The target is a LuxR-family regulatory protein from Thermoflexibacter ruber, or possibly one domain of it.

Target sequence: MLNPANPLTKTEQRIFEVIGSGIISNKAIGNRLSISQHTVKNHKENIKQKLKLTTCQELLELAVQSKQFSPEEKTEE

Starting antibody Fv, numbered sequentially along each chain: VH: EVKLLESGPGLVAPSESLSITCTISGFSLKDAAVSWIRQPPGKGLEWLGVIDAKGNTAFNSLFKSRLSITRDNSKSQVFLEMDSLQTDDTAMYYCAKAFLFILFDYWGQGTSVTVSS VL: EIVMTQSPKFMSTSIGDRVNITCKATQNVSFFLTWYQQKPGQSPQALIFLASNRYTGVPARFTGSGSGTDFTLTINNVKSEDLADYFCLQTKSPPSTFGSGTKLEIK

A model of the two together, with the target as the first chain:
Amino acid sequence: MLNPANPLTKTEQRIFEVIGSGIISNKAIGNRLSISQHTVKNHKENIKQKLKLTTCQELLELAVQSKQFSPEEKTEE
Amino acid sequence: EVKLLESGPGLVAPSESLSITCTISGFSLKDAAVSWIRQPPGKGLEWLGVIDAKGNTAFNSLFKSRLSITRDNSKSQVFLEMDSLQTDDTAMYYCAKAFLFILFDYWGQGTSVTVSS
Amino acid sequence: EIVMTQSPKFMSTSIGDRVNITCKATQNVSFFLTWYQQKPGQSPQALIFLASNRYTGVPARFTGSGSGTDFTLTINNVKSEDLADYFCLQTKSPPSTFGSGTKLEIK
Repeated sequence: MLNPANPLTKTEQRIFEVIGSGIISNKAIGNRLSISQHTVKNHKENIKQKLKLTTCQELLELAVQSKQFSPEEKTEE
Repeated sequence: EVKLLESGPGLVAPSESLSITCTISGFSLKDAAVSWIRQPPGKGLEWLGVIDAKGNTAFNSLFKSRLSITRDNSKSQVFLEMDSLQTDDTAMYYCAKAFLFILFDYWGQGTSVTVSS
Repeated sequence: EIVMTQSPKFMSTSIGDRVNITCKATQNVSFFLTWYQQKPGQSPQALIFLASNRYTGVPARFTGSGSGTDFTLTINNVKSEDLADYFCLQTKSPPSTFGSGTKLEIK
């Protein structure tokens, strides 16, 4: 069952944040985090299930958007 | 159980400042983003601003010059400050937990603020 | 800023009816659209996120649809506890903006 404050596990959160920085391929994510690309694939599927997403494109868009929080027009981090 | 609770002054004189505290329990504030929203009597919701887990803030441009949002993770508290209040700032003020910035999944009960002489 | 316009502003309906509430964005917000319910005297509660995903505990009679600029919240088989104000929220582009609101009344 997902945690109300944070539904993702620590590893899932790390992968989600890497996707949000624009690193999409399982191989690239795996190299960044020192885990196998097959492990990344499994985590991405778990993340999609937990967030009720059906496509990798939705996951990418959500992860990228989740880094954005400024109300000023195009304010950067 | 996730809870957020706003605590504010109730009554504020015109031109004075507002300070509201949001006290959080049931989740770790250090990993969370919190937004402030207000609702004037009989009207819709107005987003005021957000503070993320790293302490970065963002504000609605309509209120930006008057707002400050800060956090104290050790006390599990988030603070809203608003300057130069006028009667049209009378509203119910809410804090809400922001999930991935895509929804406010937990809201406080709100605290009523009336700006009147 | 992206303006979210809801229609209708007010709706009076009967128990068992089907209700559609629409939300229109001035710019493409993709699927970054959330629906909230606010019952009298209460704070808002999430209903639908990412345009069509029901939040935990929300009855199946609430469904969300649409993408881009046109979104619909559908309430099937309206019940007395559905008396509330309904708001959409876009989170595609800051600042996040709420819709103008829809008041649903039960006859």

Every structure and every effect on binding described here comes from computation, not experiment.

Problem: True or false: heavy Ala58→Gln/light Asn53→Asp strengthens binding to the target.

Solution: False; predicted binding is weaker than for the starting design, which remains the reference. Heavy Ala58 grazes target Phe69 and Pro71, and light Asn53 hydrogen-bonds to the backbone of target Lys52. Aspartate cannot donate such a bond, which may matter, but the variant has no reliable pose and either replacement could be responsible.

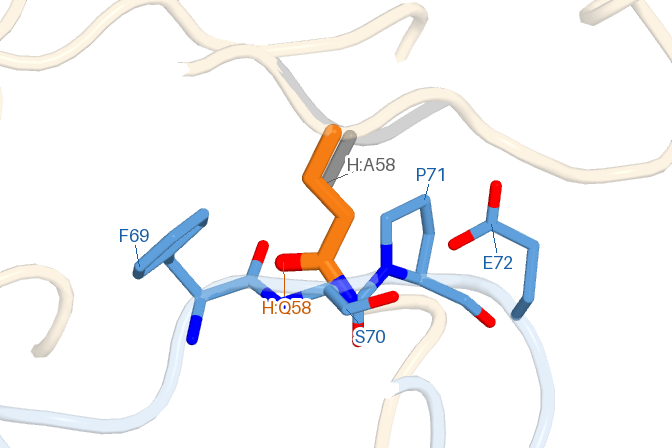
Heavy Ala58→Gln is overlaid on the reference pose, old side chain gray and new orange, with target Phe69, Ser70, Pro71 and Glu72 in blue. Dashes in these pictures mark polar contacts in a single prediction; the text goes by what most predictions agree on, which may be fewer bonds.

Problem: After light Lys92→Tyr, does the antibody bind more or less avidly?

Solution: Less avidly, the prediction suggests. Light Lys92 hydrogen-bonds to target Gln65 through its backbone, as tyrosine could too. With the variant's placement uncertain, the contacts do not explain the decline.

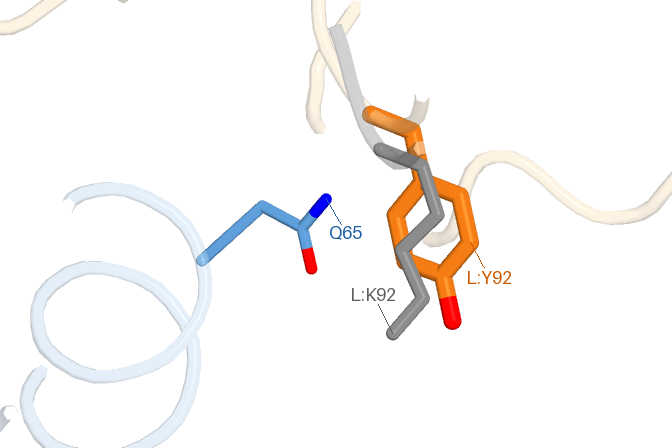
Light Lys92→Tyr is shown with target Gln65.

Problem: Would dropping heavy Asp52→Glu/heavy Ile102→Leu from the panel mean missing a better binder?

Solution: No, drop it; predicted binding declines. Heavy Asp52 brushes target Phe69, and heavy Ile102 rests against target Leu62. Both replacements preserve chemistry, yet no dependable pose emerges, so length or branching may matter at one or both sites.

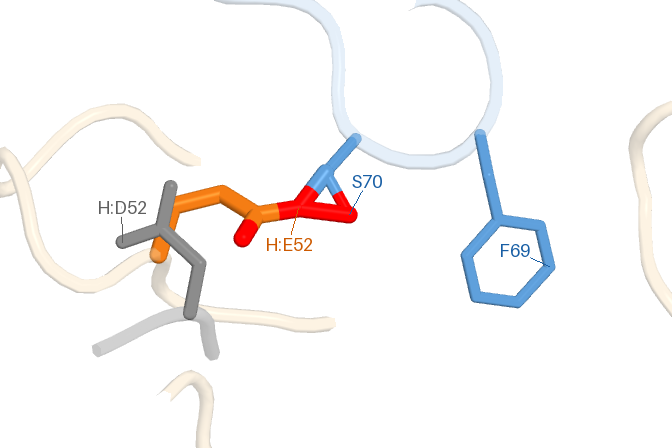
Heavy Asp52→Glu is shown with target Phe69 and Ser70.

Problem: Is heavy Phe27→Ile/heavy Leu100→Ser harmful or helpful to the complex?

Solution: Harmful, as modelled. Heavy Phe27 lies against target Ala5, while heavy Leu100, in CDR-H3, nestles among target Phe16, Leu51 and Leu62. The variant's pose is unresolved. Small, polar serine probably covers that hydrophobic patch poorly, though its effect is not isolated.

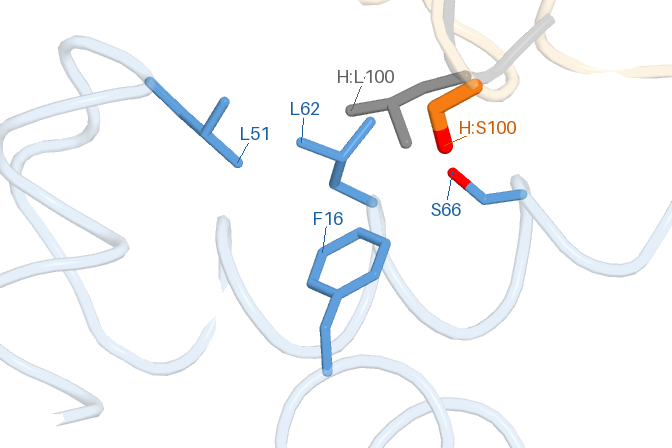
Heavy Leu100→Ser is overlaid on the reference pose with target Phe16, Leu51, Leu62 and Ser66.

Problem: True or false: heavy Phe99→Ser/light Phe32→Glu strengthens binding.

Solution: False; computed binding gets weaker. Heavy Phe99 contacts target Pro7 and Leu51, and light Phe32 contacts target Glu61, Leu62 and Gln65. The variant cannot be placed reliably, but losing two rings and bringing an acid near target Glu61 are plausible costs.

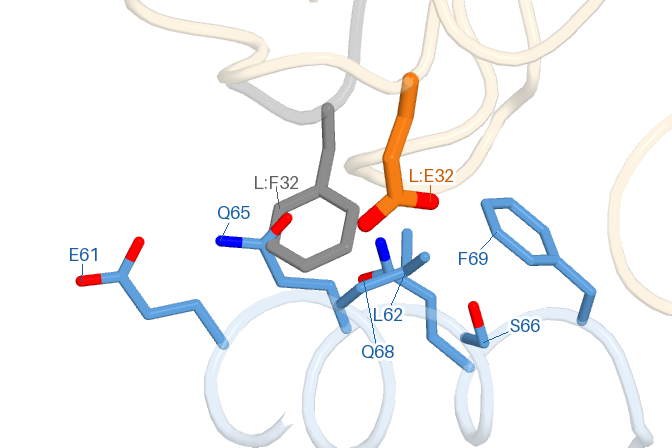
Light Phe32→Glu is shown with target Glu61, Leu62 and Gln65.

Problem: After heavy Asp52→Ser/heavy Asn56→Ser, is binding more or less avid?

Solution: More avid, by prediction, and this variant becomes the reference. These CDR-H2 positions previously offered only a faint touch on target Phe69. Now the pose shifts: both serines meet target Pro71, and heavy Ser52 hydrogen-bonds to target Glu72. Heavy Val50 and Phe101 also reach target Pro71, and heavy Lys54 and Ser56 reach target Glu72, while light Ser30 loses its bond to target Glu61. Smaller, uncharged side chains may let this acidic target loop approach.

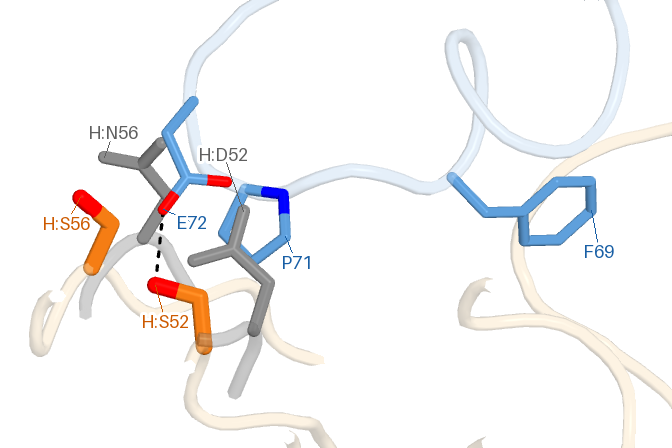
Heavy Asp52→Ser/heavy Asn56→Ser is shown with target Phe69, Pro71 and Glu72.

Problem: Would dropping light Leu50→Val mean missing a better binder?

Solution: No, it is predicted to bind about the same, so the reference stands. Light Leu50 sits against target Leu62, which the shorter valine only skims. Heavy Leu100 also loses contact with that residue, suggesting that some looseness there is tolerated.

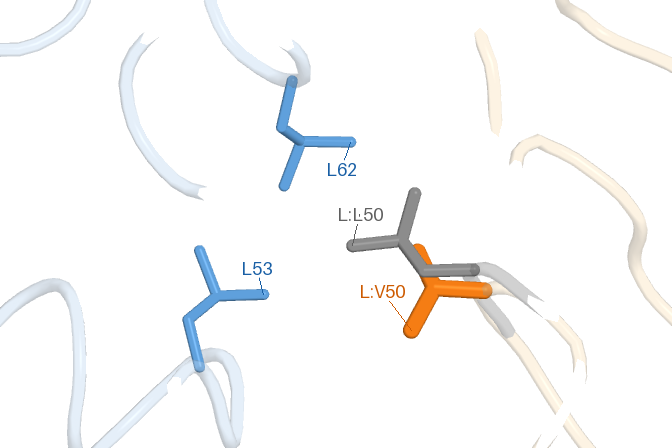
Light Leu50→Val is shown with target Leu53 and Leu62.

Problem: Is heavy Thr57→Met/light Phe32→Arg harmful or helpful?

Solution: Harmful, according to the prediction. Heavy Thr57 hardly reaches target Pro71, whereas light Phe32 leans on target Glu61 and Gln65. Arginine could in principle pair with that glutamate, but no trustworthy pose supports this. Charge may suit the site poorly, or the methionine may be at fault.

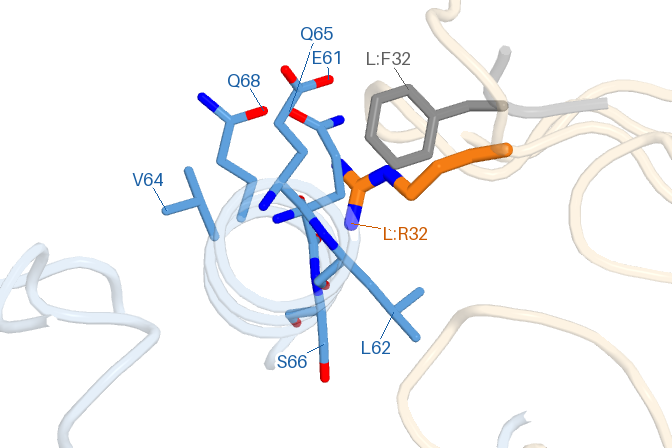
Light Phe32→Arg is overlaid on the reference pose with target Glu61, Leu62 and Gln65.

Problem: True or false: heavy Leu100→Pro/light Ser30→Lys strengthens binding.

Solution: False; modelled binding weakens. Light Ser30 only grazes target Glu61, but heavy Leu100 covers the hydrophobic patch and hydrogen-bonds through its backbone to target Ser66. The new pose is uncertain. Proline has less reach and no backbone NH, so it could disturb both interactions.

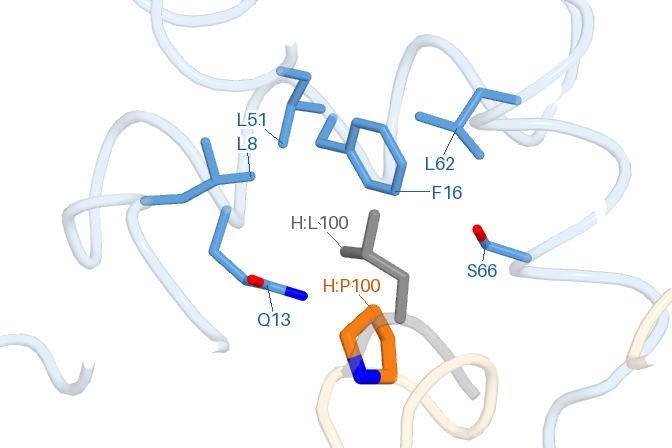
Heavy Leu100→Pro is shown with target Phe16, Leu51, Leu62 and Ser66.

Problem: After heavy Ile102→Glu, does the antibody bind more or less avidly?

Solution: Far less avidly, by prediction. In the reference, heavy Ile102 presses against target Phe69, while glutamate yields no credible pose. The likely cause is the cost of burying a charge against a nonpolar surface.

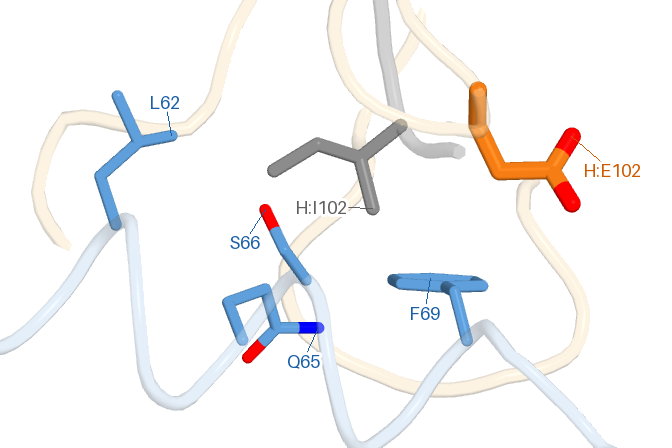
Heavy Ile102→Glu is shown with target Leu62, Gln65, Ser66 and Phe69.

Problem: Would dropping light Asn53→Asp mean missing a better binder?

Solution: No, drop it; predicted binding falls sharply. Light Asn53, in CDR-H2, now just brushes target Lys52 and Leu53, and the variant has no settled pose. Such faint contacts do not explain so large a loss, but a nearby lysine evidently does not guarantee that an acid will help.

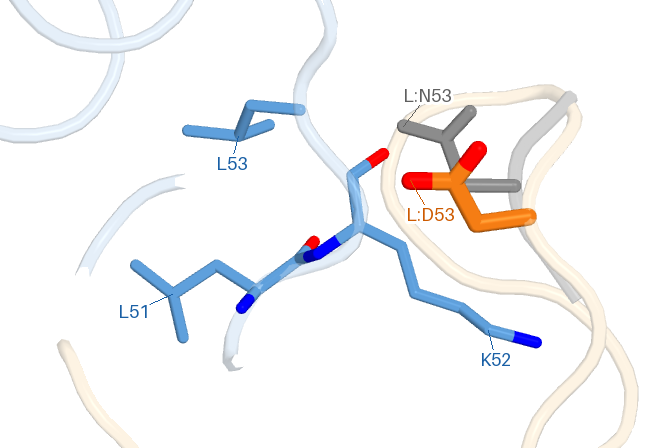
Light Asn53→Asp is overlaid on the reference pose with target Leu51, Lys52 and Leu53.

Problem: Is heavy Ser52→Asn/light Phe31→Leu harmful or helpful?

Solution: Very harmful, as computed. Heavy Ser52 touches target Pro71 and bonds to target Glu72, while light Phe31 lies across target Glu58 and Glu61. Asparagine may crowd the first site, or leucine may underfill the second; no reliable pose is available to check.

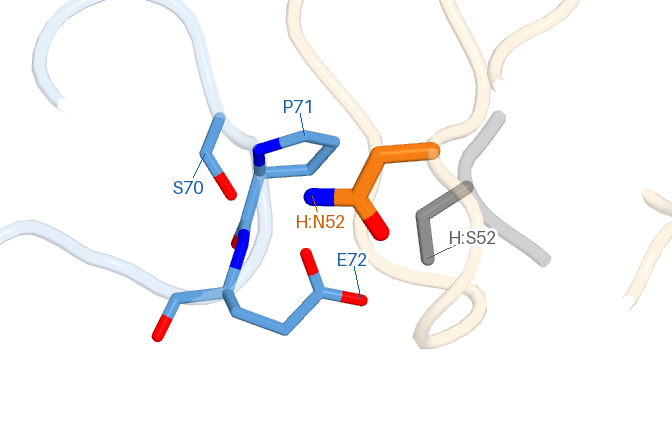
Heavy Ser52→Asn is overlaid on the reference pose with target Ser70, Pro71 and Glu72.

Problem: True or false: light Asn53→Asp/light Thr56→Ile strengthens binding.

Solution: False; predicted binding is much weaker. Light Asn53 skims target Lys52 and Leu53, light Thr56 skims target Leu2 and Lys52, and the variant's placement is unclear. The aspartate alone already gives a large predicted loss, which isoleucine does not rescue.

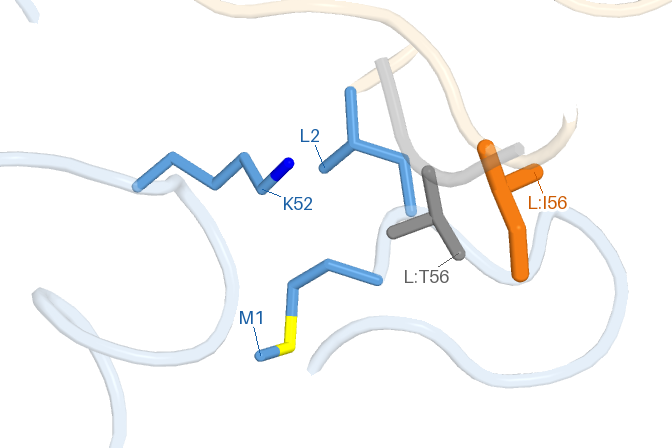
Light Thr56→Ile is overlaid on the reference pose with target Met1, Leu2 and Lys52.

Problem: After heavy Asp105→Glu/light Phe31→Tyr, is binding more or less avid?

Solution: Apparently neither; modelled binding is about unchanged, and the reference stays. Heavy Asp105 rests on target Pro4, whereas glutamate only brushes target Leu2, Asn3 and Pro4. Light Tyr31 gives up steady contact with target Glu58 and Glu61, and heavy Ser52 loses its bond to target Glu72. The contacts do not show why these losses are tolerated.

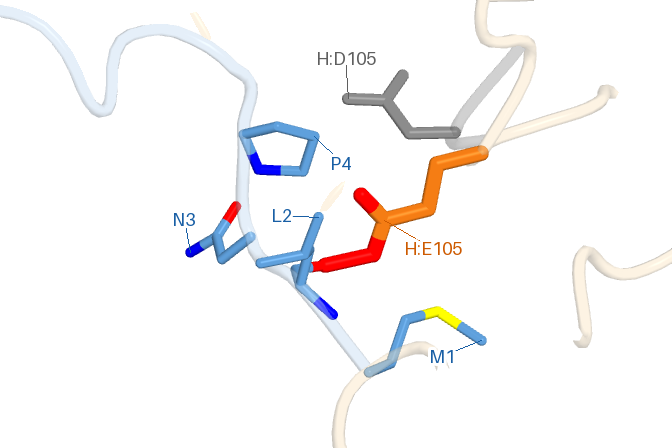
Heavy Asp105→Glu is shown with target Met1, Leu2, Asn3 and Pro4.

Problem: Would skipping light Lys92→Tyr on the current reference mean missing a better binder?

Solution: Yes, keep it; it is predicted to bind better and becomes the reference. The backbone bonds from light Thr91 and Lys92 to target Gln65 disappear, as does the contact of heavy Asp105 with target Pro4. Tyrosine merely grazes target Gln65, Gln68 and Phe69, leaving the gain unexplained. The same replacement is unfavorable in the starting design, so its effect appears to depend on the CDR-H2 serines, perhaps through the shifted pose.

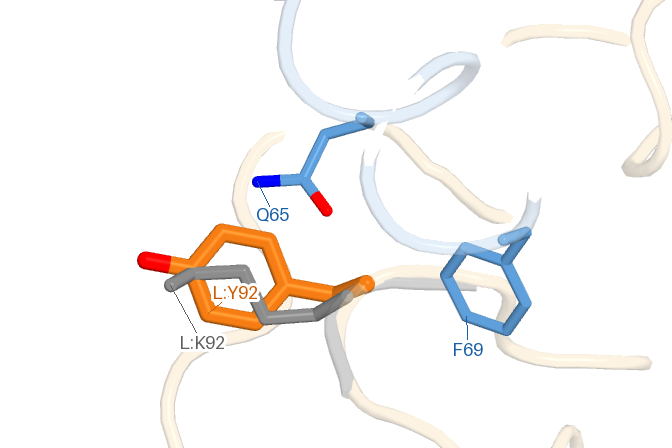
Light Lys92→Tyr is shown with target Gln65 and Phe69.

Problem: Is heavy Phe101→His/heavy Tyr106→Lys harmful or helpful?

Solution: Very harmful, by prediction. Heavy Phe101 spans target Phe69, Ser70 and Pro71, but histidine retains only the first. Heavy Lys106 lacks the tyrosine's faint touch on target Pro4, and heavy Ser52 loses its bond to target Glu72. New contacts from light Phe49 to target Leu2 and light Thr56 to target Met1 do not compensate. The smaller, more polar ring is a plausible cause, though it is not tested alone.

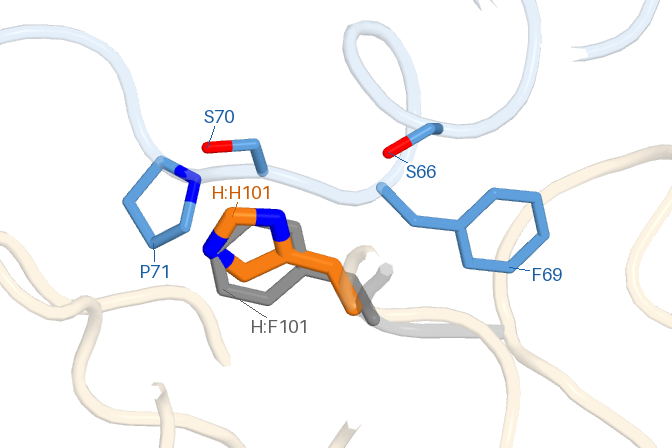
Heavy Phe101→His is shown with target Ser66, Phe69, Ser70 and Pro71.

Problem: True or false: heavy Ser52→Asp/light Tyr92→Lys strengthens binding.

Solution: False; restoring these starting residues greatly weakens predicted binding. Heavy Asp52 still touches target Pro71 but bonds to target Ser70 instead of Glu72, and light Lys92 regains its backbone bond to target Gln65. Heavy Val50 and Phe101 leave target Pro71, while heavy Ile102 moves from target Phe69 to Leu62. Repulsion between the aspartate and target Glu72 may add to the cost of losing the tyrosine.

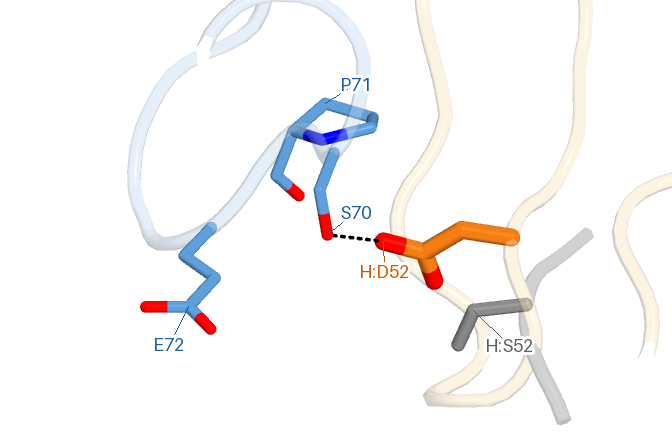
Heavy Ser52→Asp is shown with target Ser70, Pro71 and Glu72.

Problem: After heavy Ala58→Leu/light Phe32→Ile, does the antibody bind more or less avidly?

Solution: Far more avidly, the prediction suggests, and this variant becomes the reference. Heavy Ala58 meets only target Pro71, whereas leucine also reaches target Phe69. Light Ile32 keeps the ring's contacts with target Leu62 and Gln65 but leaves Glu61. The pose shifts, bringing heavy Trp47 onto target Phe69 and heavy Ile102 onto target Leu62.

Meanwhile, heavy Val50 and Ser52 leave target Pro71, that serine bonds to target Glu73 instead of Glu72, and heavy Lys30 approaches the like-charged target Lys10. Better hydrophobic fit may outweigh these costs, but neither replacement can be credited alone.

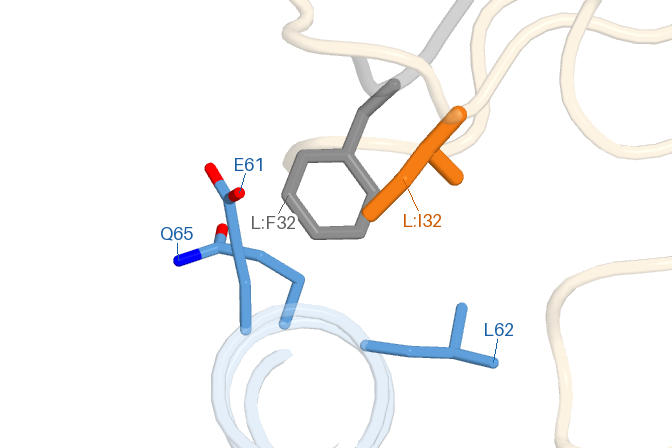
Light Phe32→Ile is shown with target Glu61, Leu62 and Gln65.

The best design overall carries heavy Asp52→Ser/heavy Asn56→Ser/heavy Ala58→Leu/light Phe32→Ile/light Lys92→Tyr and is predicted to bind far better than the starting design.

Final sequence: VH: EVKLLESGPGLVAPSESLSITCTISGFSLKDAAVSWIRQPPGKGLEWLGVISAKGSTLFNSLFKSRLSITRDNSKSQVFLEMDSLQTDDTAMYYCAKAFLFILFDYWGQGTSVTVSS VL: EIVMTQSPKFMSTSIGDRVNITCKATQNVSFILTWYQQKPGQSPQALIFLASNRYTGVPARFTGSGSGTDFTLTINNVKSEDLADYFCLQTYSPPSTFGSGTKLEIK

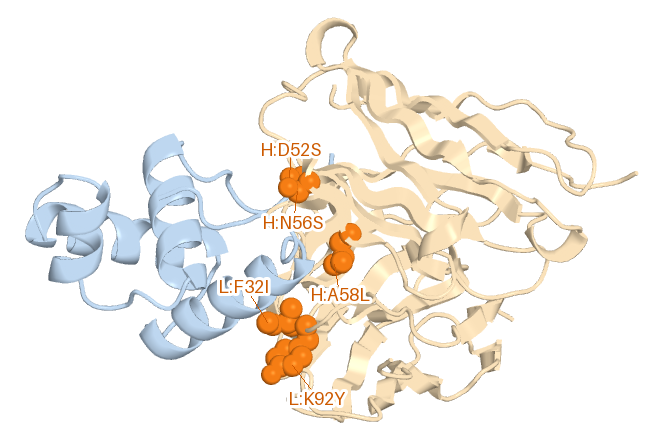
The whole final complex is shown with the target pale blue, the binder pale orange and the side chains that differ from the start as orange spheres.

Against this target, the predictions favor a hydrophobic CDR-H3. Heavy Phe99 and Leu100 together cover target Leu8, Phe16 and Leu51, with a backbone bond from heavy Leu100 to target Ser66. Heavy Phe101 meets target Phe69, and heavy Ile102 meets target Leu62.

Around that core, they favor nonpolar side chains at heavy 58, beside target Phe69 and Pro71, and at light 32, beside target Leu62 and Gln65, with leucine and isoleucine supported as a pair. Small, neutral serines at heavy 52 and 56 are likewise supported together, near the target's acidic tail. Tyrosine at light 92 is favored once those serines are present.

The predictions most clearly disfavor acids at heavy 102 and light 53. Paired replacements also caution against serine or proline at heavy 100, polar residues at heavy 99 and 101, either charge at light 32, and acids or asparagine at heavy 52. Overall, well-fitted nonpolar contact appears to matter more than keeping any particular hydrogen bond.